Side-chain replacements in an antibody Fv against the pyocin activator PrtN

Target, pyocin activator protein PrtN from Vibrionaceae (possibly one domain of it): MITKFNNLDAKVVLLMKFGMSPVIPLHEIAVEYLGMSFNTALKKARTQSLSLPAFRLDDSQKSEWMVSLEDLANLITQQADKARAEWEELRDIAL

Starting Fv, heavy and light variable domains: VH: QVQLVQSGAEVKKPGSSVKVSCKASGYTDNFYFISWVRQAPGQGLEWMGRILFILGGTNYAQKFQGRVTITADKSTSTAYMELSSLRSEDTAVYYCARASLESSVIGIMDYWGQGTTVTVSS VL: QSVLTQPPSASGTPGQRVTISCSGSSSNIGVLSVNWYQQLPGTAPKLLIYDNNKRARGVPDRFSGSKSGTSASLAISGLQSEDEADYYCAAWDARLSAEVFGGGIKLTVL

Antibody residues carry the prefix H: (heavy) or L: (light), and unprefixed residues belong to the target. Numbering runs sequentially along each chain and follows no antibody scheme.

The site is largely hydrophobic. In the starting design, the heavy chain covers the helical residues L8, K11, V12, L15 and M16, along with M20 in the following loop. The light chain meets P22, the strand residue V23, and a loop bearing F55, L57 and D58. All structures and binding effects here are predicted by a model, and none is an experimental result. Each design is made from, and compared with, the best one so far, called the reference.

Q: What does H:L55->V do in CDR-H2?

A: It scores above the starting design and becomes the reference. Leucine and valine both rest against M16, so the contacts do not explain the difference. The shorter, beta-branched side chain may simply fit more easily beside the helix.

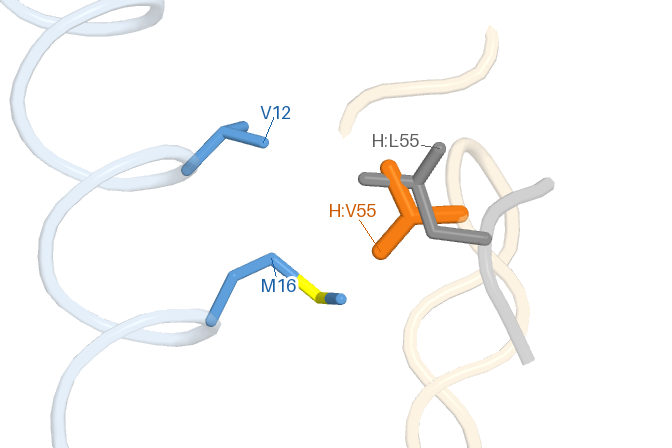
H:L55->V beside V12 and M16, with the old side chain in gray, the new one in orange and target residues in blue. The close-ups each come from a single predicted structure, whose polar contacts are dashed; the description keeps to bonds found in a majority of the models.

Q: How does H:V55->I compare at the same position?

A: It ranks about level with the reference, so valine stays. Isoleucine keeps the contact with M16, and its extra carbon brings no predicted benefit. With leucine ranking behind valine, branching near the backbone may matter more here than size.

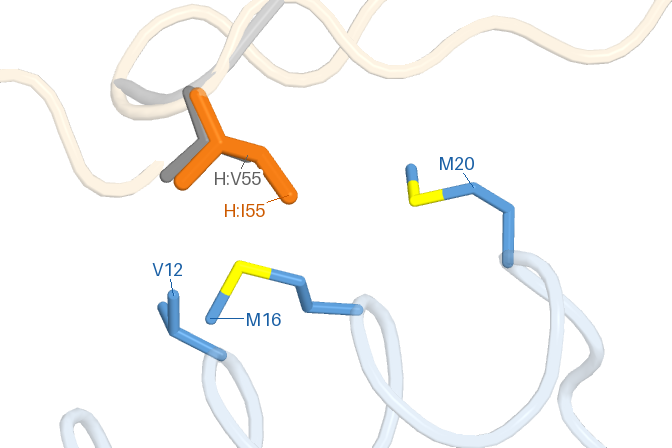
H:V55->I with target residues V12, M16 and M20.

Q: What follows from H:S104->K in CDR-H3?

A: Predicted binding is essentially unchanged, and serine is kept. Lysine could in principle pair with the acidic E70, but like serine it only grazes that residue. Elsewhere, H:V55 picks up a contact with V12.

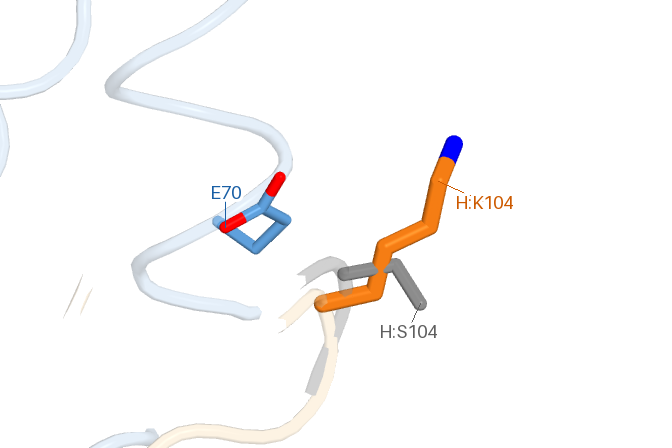
H:S104->K near target residue E70.

Q: Does H:L52->I in CDR-H2 alter the ranking?

A: Not appreciably, and leucine stays. Leucine lies against L15 and M20, while isoleucine reaches M16 as well. H:V55 also gains V12, but H:L101 loses L15 and L:A94 loses V23, so these shifts may offset one another.

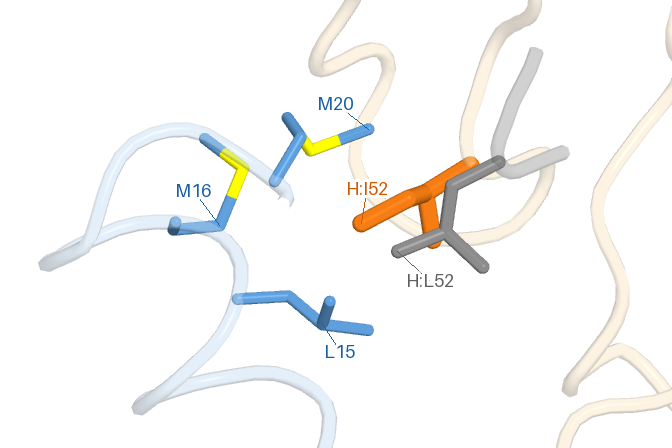
H:L52->I among target residues L15, M16 and M20.

Q: What is the effect of L:S97->N in CDR-L3?

A: It is a predicted gain, and this design becomes the reference. Serine has no consistent contact with the target, whereas the longer asparagine hydrogen-bonds to the backbone of G19. That bond is a plausible source of the gain, although H:L52 and H:V55 also come into contact with V12.

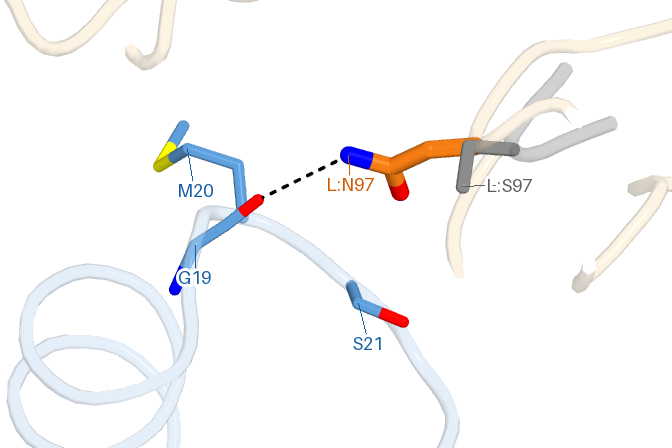
L:S97->N beside target residues G19, M20 and S21.

Q: How does H:S104->Y fare?

A: It scores about the same as the reference and is not carried forward. Serine skims E70, and the much larger tyrosine still only brushes K11, P22 and E70. H:L101 adds contacts with L8 and K11, and H:I106 with P22, to no net effect. Taken with the lysine result, this suggests that H:104 lies at a tolerant edge of the interface.

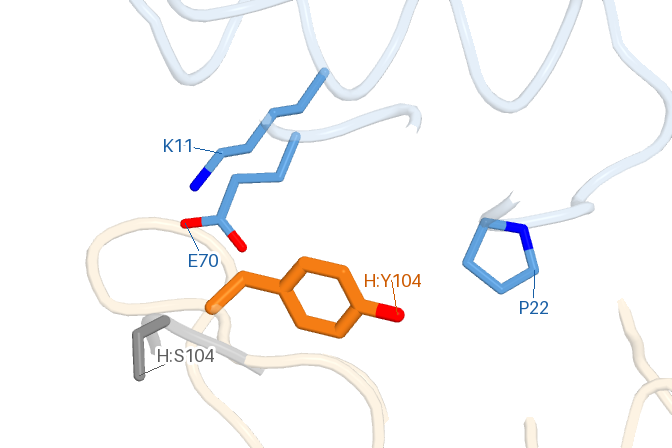
H:S104->Y with target residues K11, P22 and E70.

Q: What happens with L:W92->F in CDR-L3?

A: The prediction is neutral, and tryptophan remains. Either ring sits against P22. Aromatic faces pair well with proline, and the smaller ring appears to be enough for this contact.

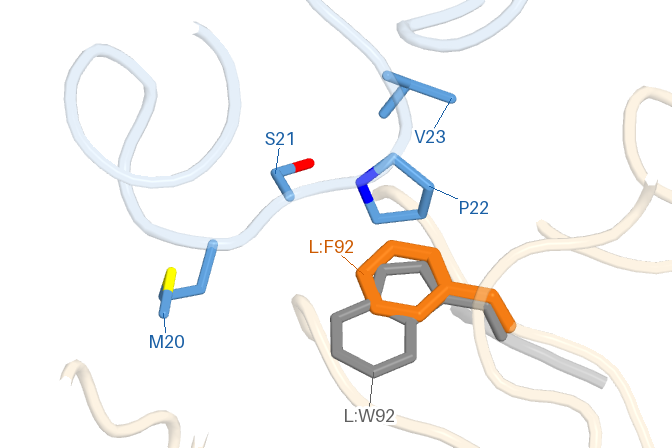
L:W92->F next to target residues M20, S21, P22 and V23.

Q: Where does L:N97->F rank?

A: It ranks worse than the reference, which keeps asparagine. Phenylalanine leans on S21, but its side chain cannot form the hydrogen bond to G19. H:L52 and H:V55 also lose V12, while H:L101 gains contact with K11 and H:S103 gains a backbone hydrogen bond to it. The results for serine, asparagine and phenylalanine together suggest that this position favors a polar group long enough to reach the target backbone.

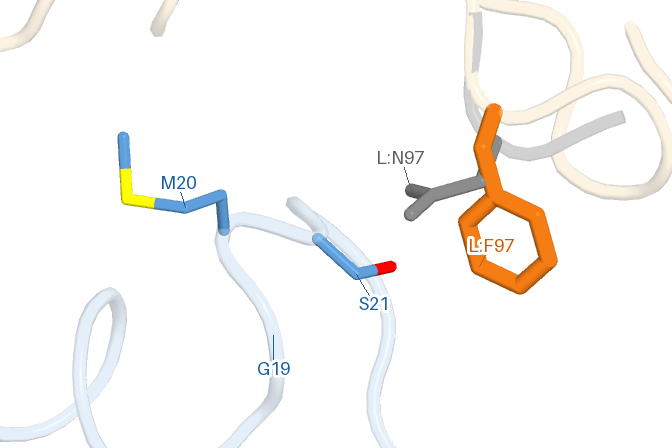
L:N97->F beside target residues G19, M20 and S21.

Q: What does H:T58->V do in CDR-H2?

A: It makes little predicted difference, so threonine is retained. Both residues have only a marginal contact with M20, which probably leaves the target indifferent to the exchange of a hydroxyl for a methyl group.

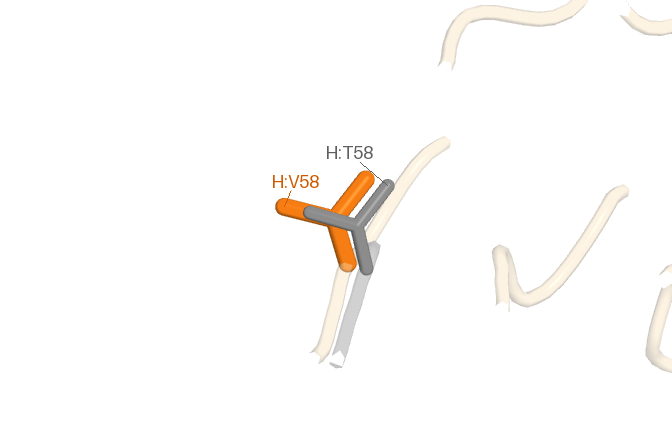
H:T58->V, with no target residue near enough to be drawn.

Q: What is predicted for H:L52->T?

A: It is predicted to impair binding severely, and leucine stays. In the reference, leucine nestles among V12, L15 and M20. With threonine, the model cannot place the antibody on the target reliably, so there are no new contacts to compare. Since isoleucine is tolerated, beta-branching is an unlikely cause. More probably, threonine is too small and polar for this hydrophobic patch.

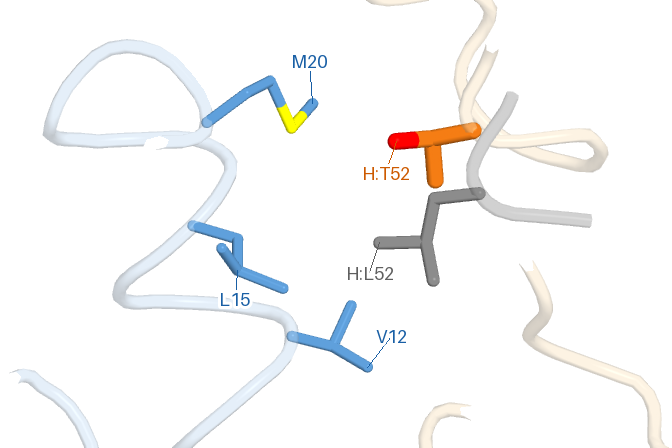
H:L52->T with target residues V12, L15 and M20.

Q: How does H:E102->W in CDR-H3 turn out?

A: It is a predicted loss, so glutamate is kept. Both side chains lie against L8, and the tryptophan design even adds a backbone hydrogen bond between H:S103 and K11, so the contacts leave the result unexplained. The added bulk, or the removal of a negative charge in the neighborhood of K11, may be responsible.

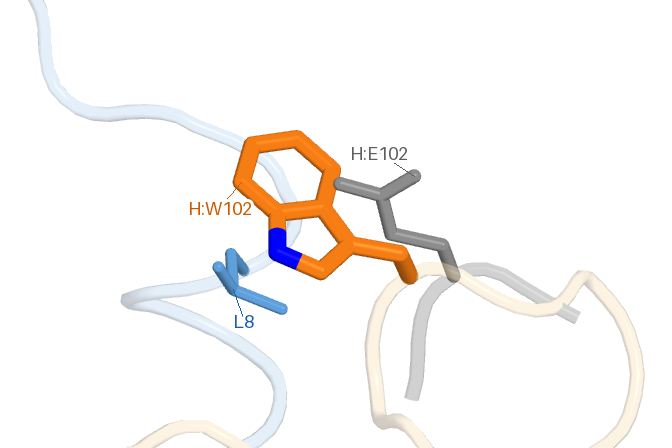
H:E102->W beside target residue L8.

Q: What comes of L:S26->Y in CDR-L1?

A: The ranking hardly moves, and serine stays. Its hydrogen bond to the backbone of L57 gives way to tyrosine packing along L57, D58 and D59. The broader contact may roughly repay the lost bond.

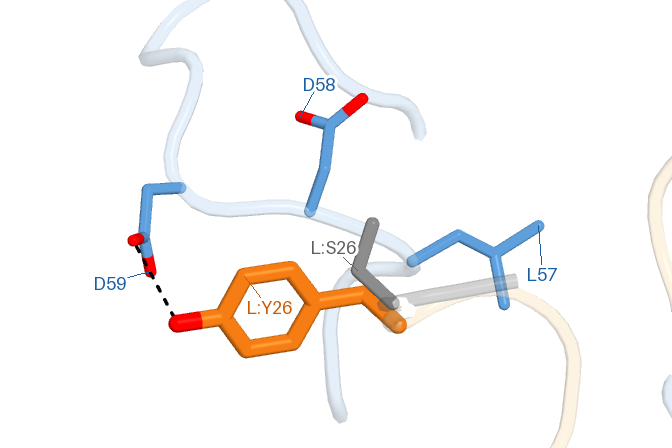
L:S26->Y along target residues L57, D58 and D59.

Q: What is the effect of H:I106->E in CDR-H3?

A: It scores far above the reference and takes its place. Isoleucine lies against K11, whereas glutamate lies against P22. The loop's other contacts shift too: H:L101 gains L8 and K11 but loses L15, and H:E102 trades its contact with L8 for a backbone hydrogen bond to K11. An acidic residue may suit the surroundings of the positive K11, or may let the loop settle better. The model shows no salt bridge from H:E106, however, and both explanations are inferences.

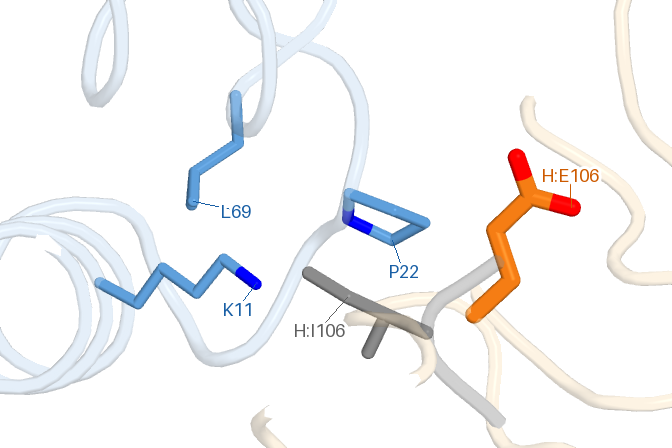
H:I106->E with target residues K11, P22 and L69.

Q: How does L:S26->M compare?

A: It comes out about even and is not adopted. In this reference, serine hydrogen-bonds to the L57 backbone and also touches D58. Methionine contacts both residues without the bond, and L:A94 picks up V23. As with tyrosine, packing seems able to stand in for the hydrogen bond without improving on it.

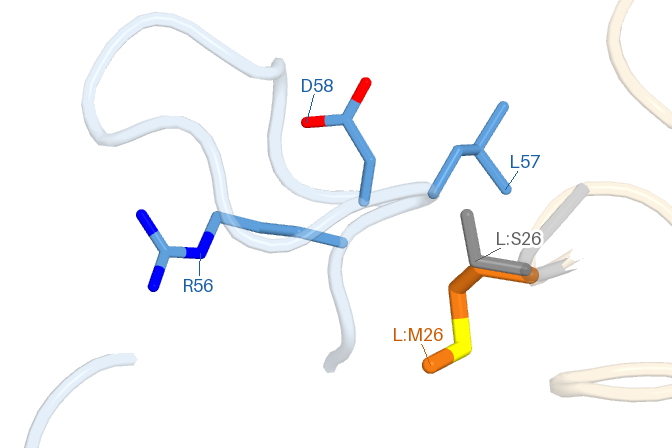
L:S26->M near target residues R56, L57 and D58.

Q: What happens with H:G57->I in CDR-H2?

A: It is expected neither to help nor to hurt, so glycine remains. Glycine scarcely reaches M16 and M20, while isoleucine packs against both. A hydrophobic side chain suits methionine, but any benefit may be offset by the loss of glycine's backbone freedom.

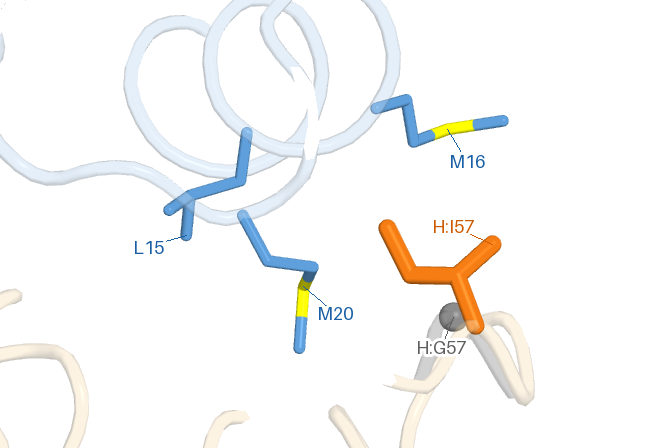
H:G57->I with target residues L15, M16 and M20.

Q: And what about H:G57->L?

A: This design also ranks alongside the reference, and glycine is again kept. Leucine makes fuller contact with M16 and M20 than glycine does, while H:V55 loses V12. At this position, added hydrophobic contact does not translate into a predicted gain.

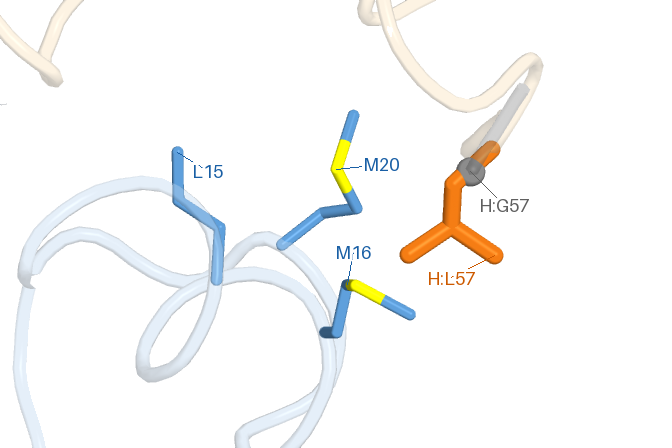
H:G57->L with target residues L15, M16 and M20.

Q: What does H:I51->V do in CDR-H2?

A: It leaves predicted binding much as it is, and isoleucine stays. Isoleucine only brushes M20, and valine has no lasting contact with the target, so this side chain probably contributes little to the interface directly.

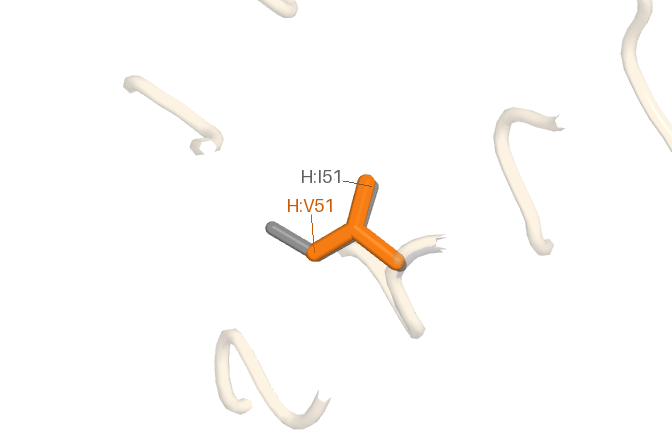
H:I51->V, with no target residue close enough to be shown.

The best design overall carries H:L55->V + L:S97->N + H:I106->E. It ranks far better than the start, and its interface is predicted with confidence.

Final Fv: VH: QVQLVQSGAEVKKPGSSVKVSCKASGYTDNFYFISWVRQAPGQGLEWMGRILFIVGGTNYAQKFQGRVTITADKSTSTAYMELSSLRSEDTAVYYCARASLESSVEGIMDYWGQGTTVTVSS VL: QSVLTQPPSASGTPGQRVTISCSGSSSNIGVLSVNWYQQLPGTAPKLLIYDNNKRARGVPDRFSGSKSGTSASLAISGLQSEDEADYYCAAWDARLNAEVFGGGIKLTVL

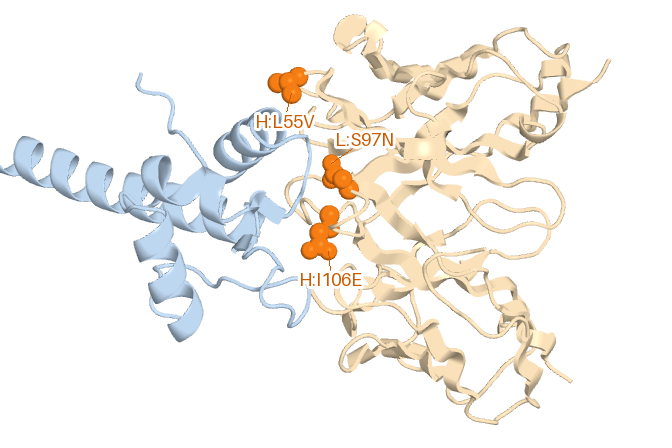
The whole final complex, with the target in pale blue, the antibody in pale orange and the side chains that differ from the start as orange spheres.

Against this target, the predictions favor a hydrophobic surface over L8, V12, L15, M16 and M20, supplied by H:F31, H:F33, H:L52, H:I54, H:V55 and H:L101. Leucine or isoleucine suits H:52, and beta-branched valine or isoleucine suits H:55. Beside this patch, they favor polar side chains that reach the target backbone, with L:N97 bonding to G19 and H:R50 to M20. Around K11 and P22, they prefer a CDR-H3 with glutamate at H:102 and H:106 and backbone hydrogen bonds to K11, together with an aromatic ring at L:92. The modelled interface also includes H:V105 on K11, P22 and L69, light-chain packing on V23, F55 and L57, and a salt bridge from L:R95 to D58. For residues never replaced, the evidence is their modelled contacts alone.

The predictions disfavor small, polar threonine at H:52 and hydrophobic isoleucine at H:106 most strongly, followed by bulky aromatics at L:97 or H:102 and leucine at H:55. They give no reward for the larger side chains tried at H:57, H:104 and L:26, even where these touch more of the target.